User: The target is a GrpB family protein from Akkermansia.
Target sequence: MSSRLPDESALPSMNLEELWRLFPVILSDPRPEWAEIYRREKDALESAVPGHCIRRLSHFGSTSVPGLAAKPTIDILLEVGPDSLVFEIPFLVEKCGYREMHRDQEQMRLVLVKGYTEKGFRGQAFHLHVRPWRDWDELYFRDYLAAHPEEARKYAALKRSLKEKFEFNRDAYTEGKTELITAMTRRAREEMPGRYVP
Starting minibinder: MKAKDLERLIRAAKQLAAKKQERVEKKYAEASKGDGDISPSEFTDSLYEALDDLDFLVFLLKLLLEKEIENGETEAHV

Folding the sequences together gives this model.
Amino acid sequence: MSSRLPDESALPSMNLEELWRLFPVILSDPRPEWAEIYRREKDALESAVPGHCIRRLSHFGSTSVPGLAAKPTIDILLEVGPDSLVFEIPFLVEKCGYREMHRDQEQMRLVLVKGYTEKGFRGQAFHLHVRPWRDWDELYFRDYLAAHPEEARKYAALKRSLKEKFEFNRDAYTEGKTELITAMTRRAREEMPGRYVP
Amino acid sequence: MKAKDLERLIRAAKQLAAKKQERVEKKYAEASKGDGDISPSEFTDSLYEALDDLDFLVFLLKLLLEKEIENGETEAHV
Repeated sequence: MSSRLPDESALPSMNLEELWRLFPVILSDPRPEWAEIYRREKDALESAVPGHCIRRLSHFGSTSVPGLAAKPTIDILLEVGPDSLVFEIPFLVEKCGYREMHRDQEQMRLVLVKGYTEKGFRGQAFHLHVRPWRDWDELYFRDYLAAHPEEARKYAALKRSLKEKFEFNRDAYTEGKTELITAMTRRAREEMPGRYVP
Repeated sequence: MKAKDLERLIRAAKQLAAKKQERVEKKYAEASKGDGDISPSEFTDSLYEALDDLDFLVFLLKLLLEKEIENGETEAHV
């Protein structure tokens, strides 16, 4: 049964914790289609963003690791240069269906999303992270899990355990992952020093 | 759902996001003083993933608000 937003009579009495019940933690079994879905989206982004602005375009997050249970969202990292172009990207990718979700002016980070409507998903969800060209942790974490299947299984087991405990408490779910992600990322940087330095 | 209710929920979600951002920035500043150097890996995934969840909730509530405002404008012309 798909999740529904509550009717009008329910929302006036709800606090924010009750709203998390409408957006539970979701983990999907691994799907081989995620790689091809990313590749098609990469092609669309490369058509919308001038090639000389793109420094690196990456699939990251759990859907980028073959065989790993994941939130079924395609996470994309678009690194642009010069740094000032970060905030030009929304105008260029609007025709690809992206809407701005979050902007951090000081850190020069931008998150755009597509695949969401007031009636739920309209298909595949994408989170497009736009950033300067730098040595980003997320790429090391992805590579570590791809190179170490037993560690990927450990991470998947942790995510399942956290979902059982915190299905309706996304803050606790996310916090529970932090220590392991940090440790694995540190190991990845030791194994692959400087891999993503510009 | 009425627009005023959605606006109230958006404000509540934004207040929670702002409190979480403030706590994160404080921890980041404390780590900077303690080391002189900041390890991005110790803060990056947890910080932005938690903020993304609240920003996502605000984004969805704004979609609902846009729809409710359009309905109210249509009804006002009847």
Every structure and every effect on binding discussed here is computed by a prediction model, not measured in a laboratory. Take a first mutant with two mutations, tyrosine in place of Met1 and tyrosine in place of Asp5. True or false: it binds the target about as well as the starting design?

Model: True; the two are predicted to bind about equally, so the starting design remains the incumbent. Met1, in the loop before helix 1, and Asp5, early in that helix, have no steady contact with the target. Tyr1 finds none either. Tyr5 lies against the target's Leu5, Pro6, Asp7, Glu8 and Leu11, and its side chain hydrogen-bonds to the backbone of Pro6. The contacts don't explain why so much new touching adds nothing.

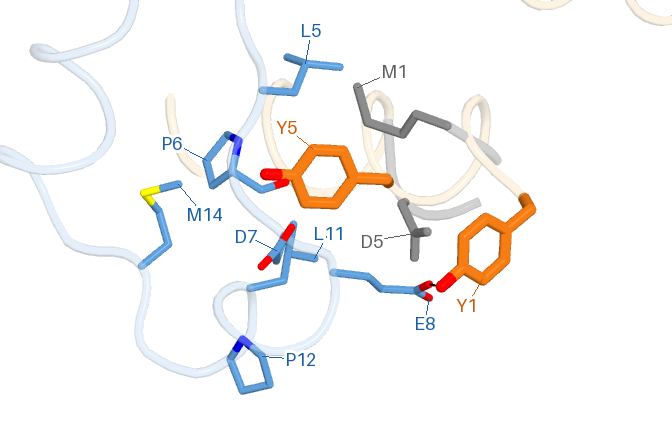
Tyrosine in place of Met1 and of Asp5, with the old side chains gray, the new ones orange and target residues including Leu5, Pro6 and Leu11 blue. Dashes in these pictures mark polar contacts in a single prediction; some don't hold up in repeat predictions, and the text doesn't count them.

User: The next mutant puts serine in place of Asp53 and alanine in place of Leu64, both in helix 2. Does binding to the target drop?

Model: No, predicted binding holds steady, and the incumbent stays. Asp53 forms a salt bridge with the target's Arg170 and a hydrogen bond to Thr174, while resting against Trp20 and Arg170. Ser53 keeps only the resting contacts. Leu64 sits against the target's Glu118, which Ala64 hardly reaches. Perhaps neither lost contact was worth much in this design, though two mutations made together could also mask each other.

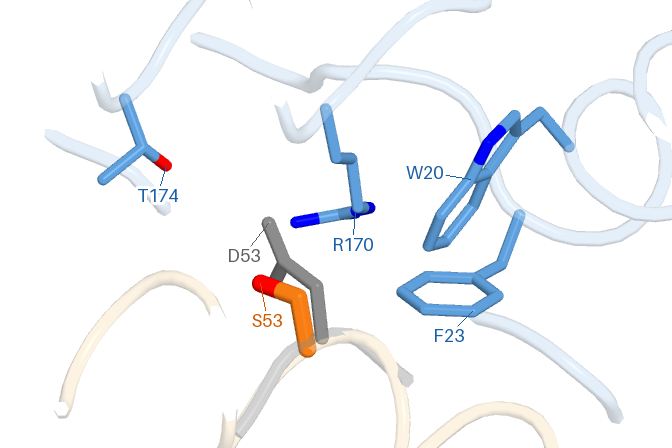
Serine in place of Asp53, near the target's Trp20, Arg170 and Thr174.

User: Now glutamate in place of Phe56, in the middle of helix 2. Does that make the design a weaker binder?

Model: No, a much stronger one, by prediction, and this mutant becomes the incumbent. Phe56 lies against the target's Met101 and Tyr116. Glu56 gives up Met101 but stays against Tyr116, adds a hydrogen bond to it, and forms salt bridges with Lys71 and Arg170. The likely reason is charge: a negative side chain suits a spot with two positive ones nearby, where a greasy ring leaves them unanswered.

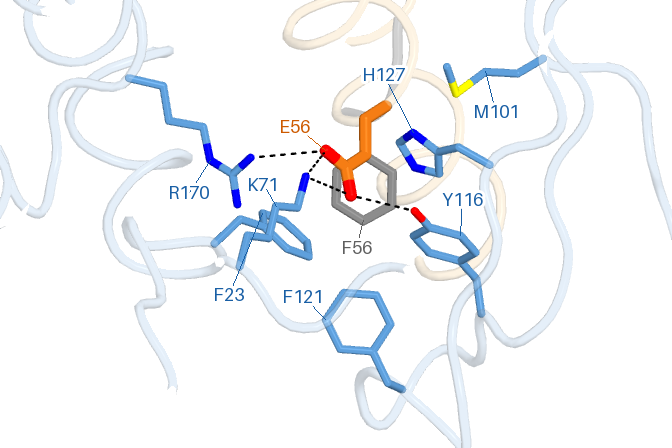
Glutamate in place of Phe56, with the target's Lys71, Met101, Tyr116 and Arg170.

User: Suppose the next mutant returns phenylalanine in place of Glu56 and also puts tyrosine in place of Phe59, one helical turn further on. True or false: it binds about as well as the incumbent?

Model: False; it is predicted to bind far worse, and the incumbent stays. The model can't settle on a position for this binder, so there are no new contacts to read. What goes missing is clear: Glu56's salt bridges to Lys71 and Arg170, and Phe59's contacts with the target's Arg99, Val113 and Tyr116. Losing the charge at 56 may be the cause, but this pair alone can't separate the two mutations.

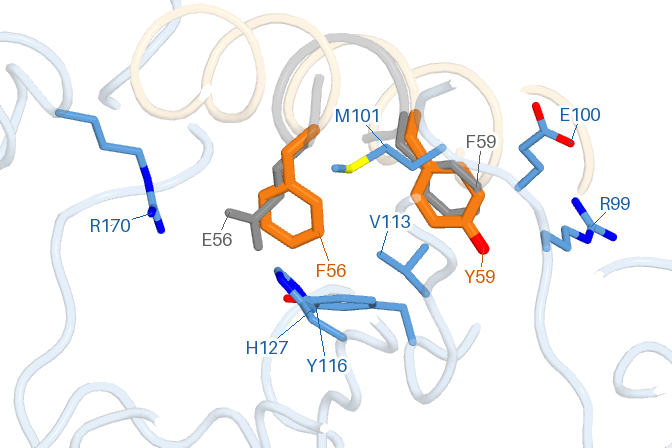
Phenylalanine in place of Glu56 and tyrosine in place of Phe59, with target residues including Arg99, Val113, Tyr116 and Arg170.

User: What about lysine in place of Ala50, in helix 2? Does predicted binding drop?

Model: No, it is expected to hold steady, and the incumbent stays. Ala50 only grazes the target's Thr174. Lys50 reaches much further, lying along Asp171, Thr174 and Glu175 and forming a salt bridge with Glu175. One possible reason for the lack of gain is that charged groups must give up water to pair, which can cancel much of the benefit.

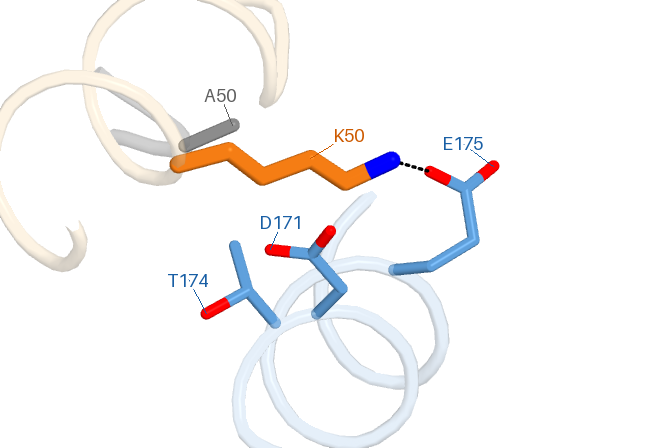
Lysine in place of Ala50, beside the target's Asp171, Thr174 and Glu175.

User: Next, glycine in place of Ser41, near the start of helix 2. Does it make a weaker binder?

Model: No, binding is predicted to be about unchanged, and the incumbent stays. Ser41 has only a glancing contact with the target's Asp137, and Gly41 has similarly light ones with Trp136 and Asp137. With so little at stake before or after, a level result is unsurprising. Elsewhere, the binder's Glu25 now lies near the target's Asp104, a pairing of like charges.

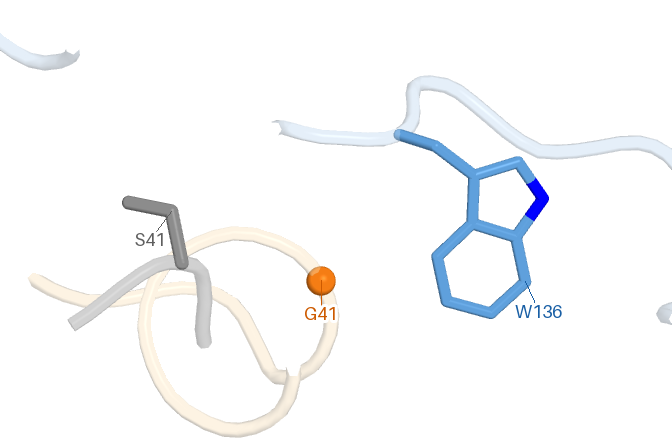
Glycine in place of Ser41, near the target's Trp136, with the old binder laid onto the new pose.

User: That brings up Glu25 itself, in helix 1. Put leucine in place of Glu25: true or false, the mutant and the incumbent bind about equally?

Model: False; the mutant is predicted to bind worse, and the incumbent stays. Glu25 sits near the target's Glu106, like charge facing like charge, so removing it might seem helpful. Yet Leu25 makes no steady contact with the target, and binding is still expected to fall. The contacts don't explain this.

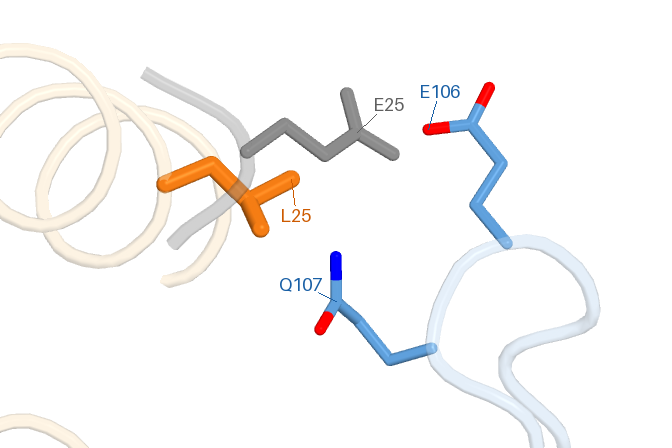
Leucine in place of Glu25, near the target's Glu106 and Gln107.

User: Consider tyrosine in place of Leu61, in helix 2. Does binding drop?

Model: Yes, it is predicted to drop by a large margin, and the incumbent stays. Leu61 merely brushes the target's Leu19. With Tyr61, the model finds no placement for the binder that it trusts. Tyrosine is bulkier than leucine and carries a polar hydroxyl, so it may not fit a tight, greasy neighborhood, though without a reliable pose that stays a guess.

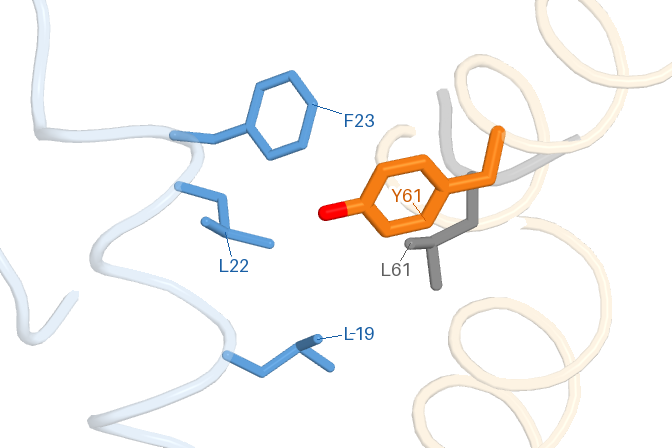
Tyrosine in place of Leu61, with the target's Leu19, Leu22 and Phe23.

User: Back to position 59, this time with isoleucine in place of Phe59 and Glu56 left alone. Is this a weaker binder?

Model: No, predicted binding is about the same, and the incumbent stays. Phe59 lies against the target's Arg99, Val113 and Tyr116; Ile59 trades all three for Met101. Other binder residues gain contacts: Tyr48 with Asp104, Asp53 with Trp20, and Leu60 with Gly120. Those gains may offset the loss of the ring, since isoleucine is still hydrophobic but not aromatic.

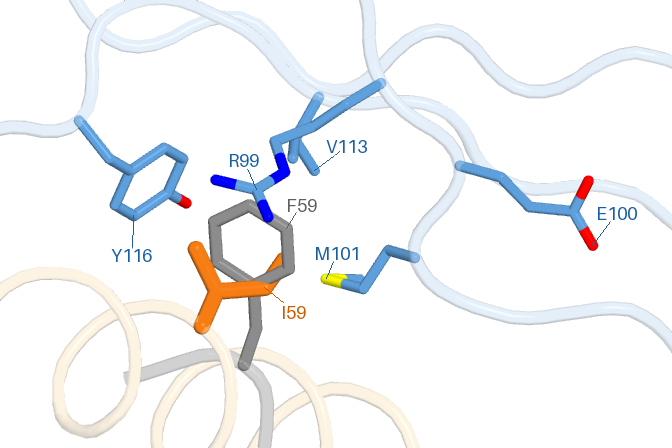
Isoleucine in place of Phe59, with the target's Arg99, Met101, Val113 and Tyr116.

User: Now a double mutant: valine in place of Tyr28, in helix 1, and proline in place of Leu64, in helix 2. True or false: it matches the incumbent?

Model: False; it is predicted to bind worse, and the incumbent stays. Tyr28 rests against the target's Gln107, and Val28 has no steady contact. Leu64 rests against Glu118, which Pro64 scarcely meets. The whole pose shifts as well. Proline tends to disturb a helix, which may contribute, but the two mutations aren't separated here.

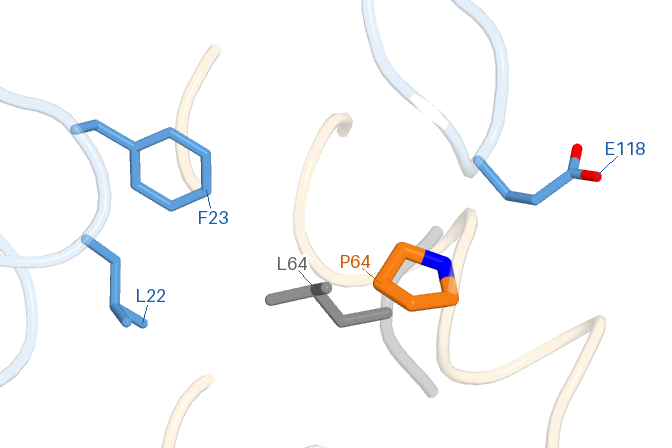
Proline in place of Leu64, near the target's Leu22, Phe23 and Glu118.

User: Try tyrosine in place of Phe59 by itself, keeping Glu56. Does binding to the target drop?

Model: No, it is predicted to climb, and this mutant becomes the incumbent. Tyr59 keeps Phe59's contacts with the target's Arg99, Val113 and Tyr116. Elsewhere, Met1 now meets Leu22, Ser46 hydrogen-bonds to Thr178, and Asp53 touches Trp20. Perhaps an aromatic ring with a polar hydroxyl suits this partly charged spot better than a plain ring. The result also shows that Tyr59 isn't harmful in itself, which shifts suspicion for the earlier double mutant's collapse toward Phe56.

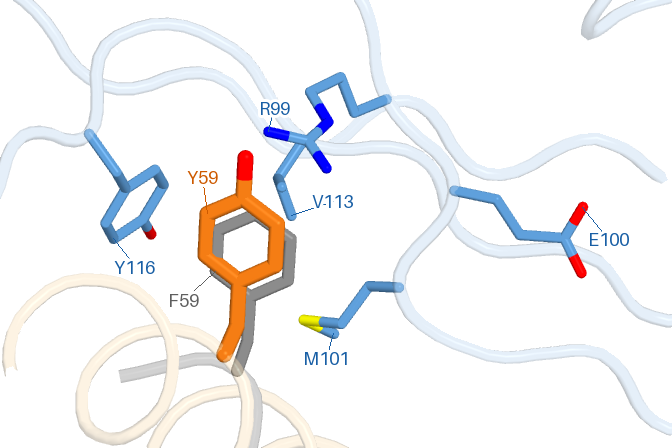
Tyrosine in place of Phe59, with the target's Arg99, Met101, Val113 and Tyr116.

User: In helix 1, put valine in place of Ala13. Does that make a weaker binder?

Model: Yes, weaker, by prediction, and the incumbent stays. Both Ala13 and Val13 make only slight contact with the target's Leu19, but the pose shifts. Three contacts disappear: Met1 with Leu22, Leu9 with Met14, and Tyr28 with Gln107. Valine's extra bulk may push helix 1 out of its preferred place.

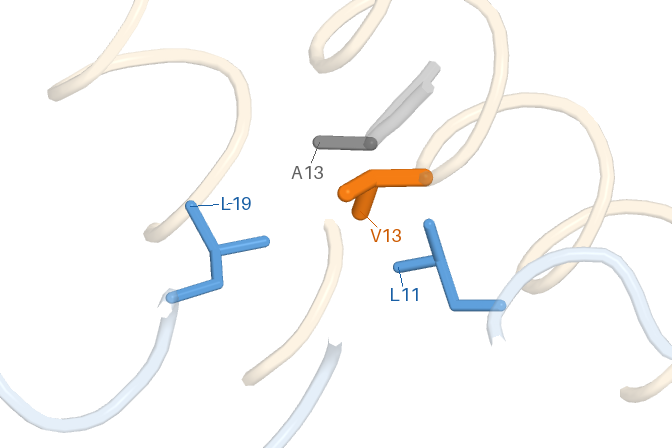
Valine in place of Ala13, near the target's Leu11 and Leu19.

User: Two mutations in helix 2 next: alanine in place of Pro40 and histidine in place of Asp55. True or false: the mutant binds about as well as the incumbent?

Model: False; it is predicted to bind better, and it becomes the incumbent. Neither Pro40 nor Ala40 has a steady contact with the target. Asp55 and His55 share the same partners, resting against Met101 and His102 and hydrogen-bonding to His102. Met1 even loses Leu22. The contacts don't explain the gain, and nothing here tells which mutation brings it.

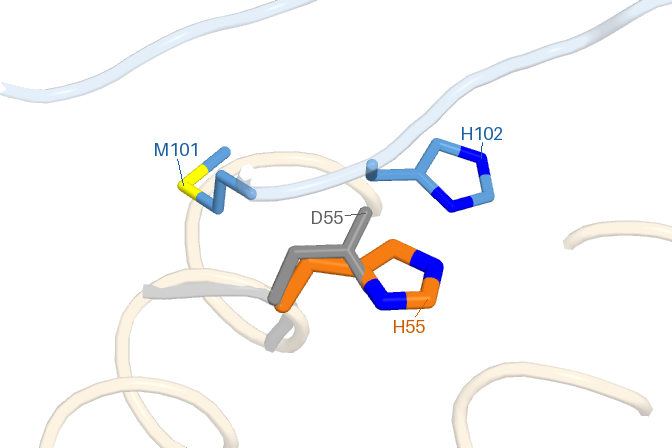
Histidine in place of Asp55, beside the target's Met101 and His102.

User: Put methionine in place of Leu57, in helix 2. Does binding drop?

Model: No, it is predicted to climb, and this mutant becomes the incumbent. Leu57 lies against the target's Leu19, Trp20 and Phe23; Met57 keeps all three and adds Arg170. In helix 1, Arg8 gains a hydrogen bond to Asn15 and Met1 regains Leu22, while Leu9 loses Met14 and Leu19. Asp52 also loses Met101. Methionine is hydrophobic like leucine but longer and more flexible, which may let it cover more of this greasy patch.

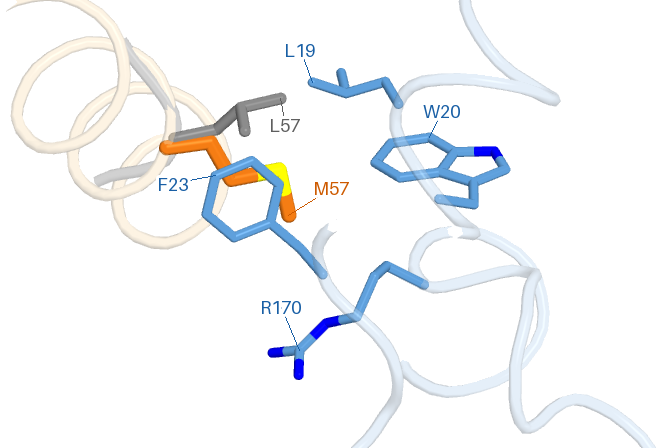
Methionine in place of Leu57, with the target's Leu19, Trp20, Phe23 and Arg170.

User: Glycine in place of Ser39, at the beginning of helix 2. Is the result a weaker binder?

Model: Yes, weaker, by prediction, and the incumbent stays. Ser39 has no steady contact with the target, and Gly39 has just a faint one with Arg109 and Trp136. The losses lie nearby: Ser41's hydrogen bond to Asp137 and Asp45's contact with the same residue. Glycine is the more flexible residue, so it may loosen the start of the helix. Asp52's renewed contact with Met101 doesn't make up for it.

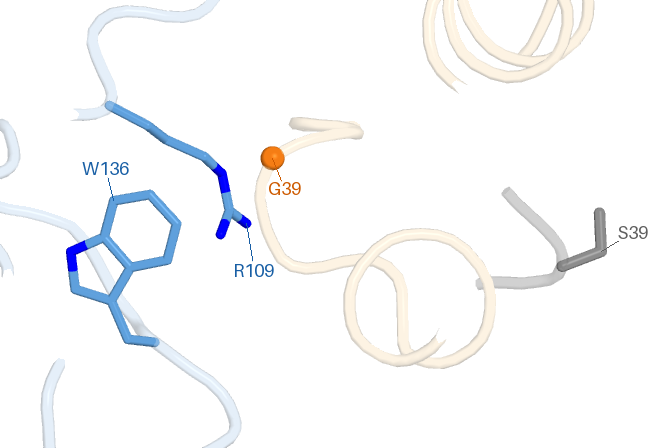
Glycine in place of Ser39, near the target's Arg109 and Trp136, with the old binder laid onto the new pose.

User: Toward the far end of helix 2, put lysine in place of Glu66. True or false: it binds about as well as the incumbent?

Model: True; binding is predicted to be about equal, and the incumbent stays. Glu66 has no steady contact with the target in the incumbent. Lys66 comes near Glu118, an opposite charge, but perhaps too loosely to matter. Leu64 loses its contact with Glu118, while Glu56 gains one with His127.

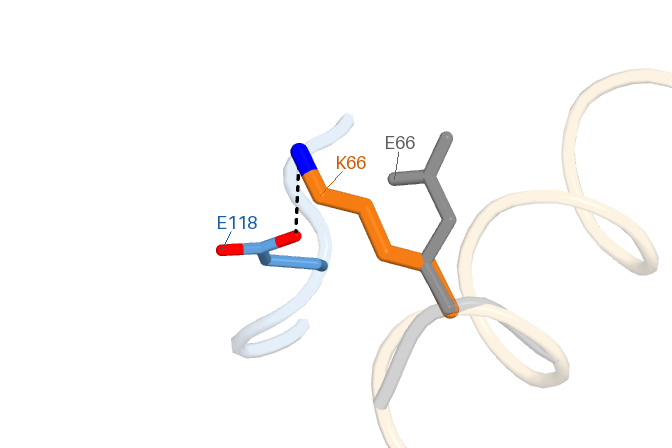
Lysine in place of Glu66, near the target's Glu118.

User: Another helix 2 pair: arginine in place of Tyr48 and asparagine in place of Asp53. Does binding drop?

Model: Yes, it is predicted to drop, and the incumbent stays. Tyr48 hydrogen-bonds to the target's Asp104 and rests against Arg109. Arg48 forms a salt bridge with Asp104 and a hydrogen bond to Gln107, but puts its positive charge near Arg109's. Asp53 has salt bridges with Lys71 and Arg170; Asn53, uncharged, keeps only contact with Arg170 and a hydrogen bond to Thr174. Either charge change could be to blame, and the pair doesn't say which.

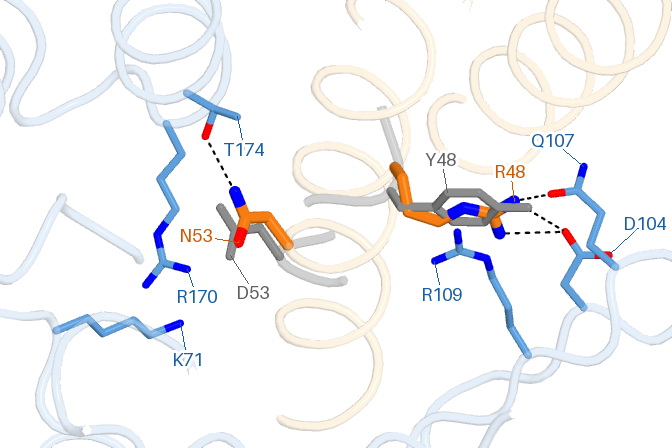
Arginine in place of Tyr48 and asparagine in place of Asp53, with target residues including Lys71, Asp104, Arg109 and Arg170.

User: And arginine in place of Lys67, late in helix 2: does it make a weaker binder?

Model: No, predicted binding is about unchanged, and the incumbent stays. Lys67 and Arg67 both lie against the target's Glu118, and both are positive, so the swap preserves the main chemistry. Two small contacts go, Tyr59 with Met101 and Leu64 with Glu118, without visible cost.

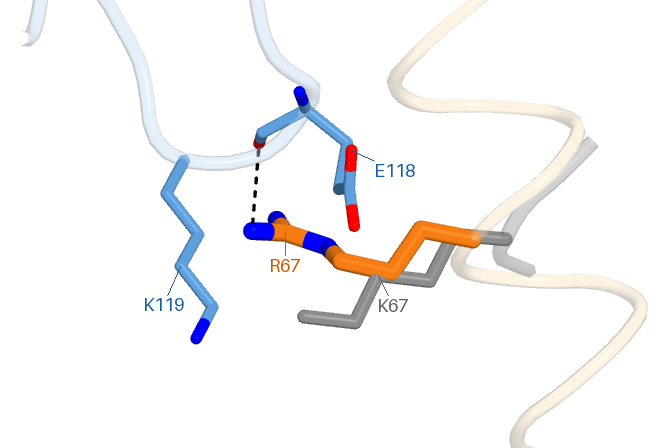
Arginine in place of Lys67, near the target's Glu118 and Lys119.

User: Which design stands at the end, and how does it compare with the start?

Model: The last incumbent is the best of all. It carries Ala40, His55, Glu56, Met57 and Tyr59, and is predicted to bind far better than the starting design.
Final sequence: MKAKDLERLIRAAKQLAAKKQERVEKKYAEASKGDGDISASEFTDSLYEALDDLHEMVYLLKLLLEKEIENGETEAHV

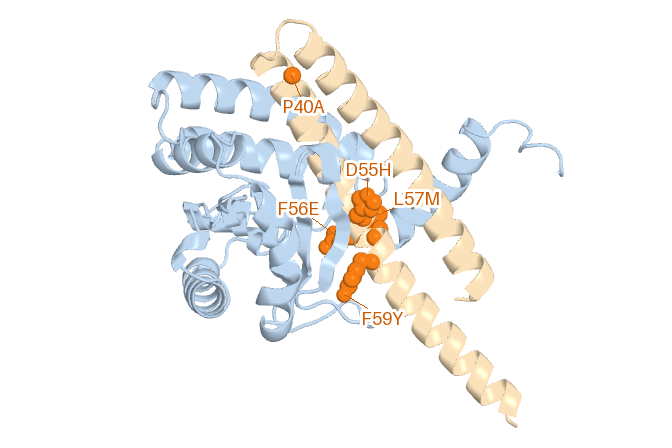
The whole final complex, with the target pale blue, the binder pale orange and the side chains that differ from the start shown as orange spheres.

User: So what does this target want from a binder?

Model: The predictions favor a helix 2 that matches a mixed surface, greasy in places and charged in others. Position 56 wants a negative side chain, to answer the target's Lys71 and Arg170 and bond with Tyr116; glutamate there brings the one large gain, and phenylalanine looks like a poor choice. Position 57 wants a hydrophobic side chain against Leu19, Trp20 and Phe23, with methionine favored over leucine. Position 59 favors tyrosine, near Arg99, Val113 and Tyr116, over phenylalanine or isoleucine, which come out about level.

Other lessons carry more doubt. Histidine at 55 and alanine at 40 are favored only as a pair. An acid at 53 can pair with Lys71 and Arg170, yet serine there costs little in the starting design, and asparagine is tried only alongside Arg48. Tyr48, between Asp104 and Arg109, is likewise best kept until arginine is tested alone.

Some positions matter despite touching the target little. The predictions favor keeping Leu61 rather than tyrosine, Ala13 rather than valine, Ser39 rather than glycine, and Glu25 rather than leucine. Proline at 64 is also best avoided, though it is tested only with a second mutation. Positions 41, 50, 66 and 67 tolerate the changes tried, so they offer freedom more than gain.

The wider lesson is that a new contact isn't automatically a stronger predicted binder: Tyr5 and Lys50 both add several and gain nothing. What pays here is chemistry matched to the center of the interface, without disturbing how the helices sit.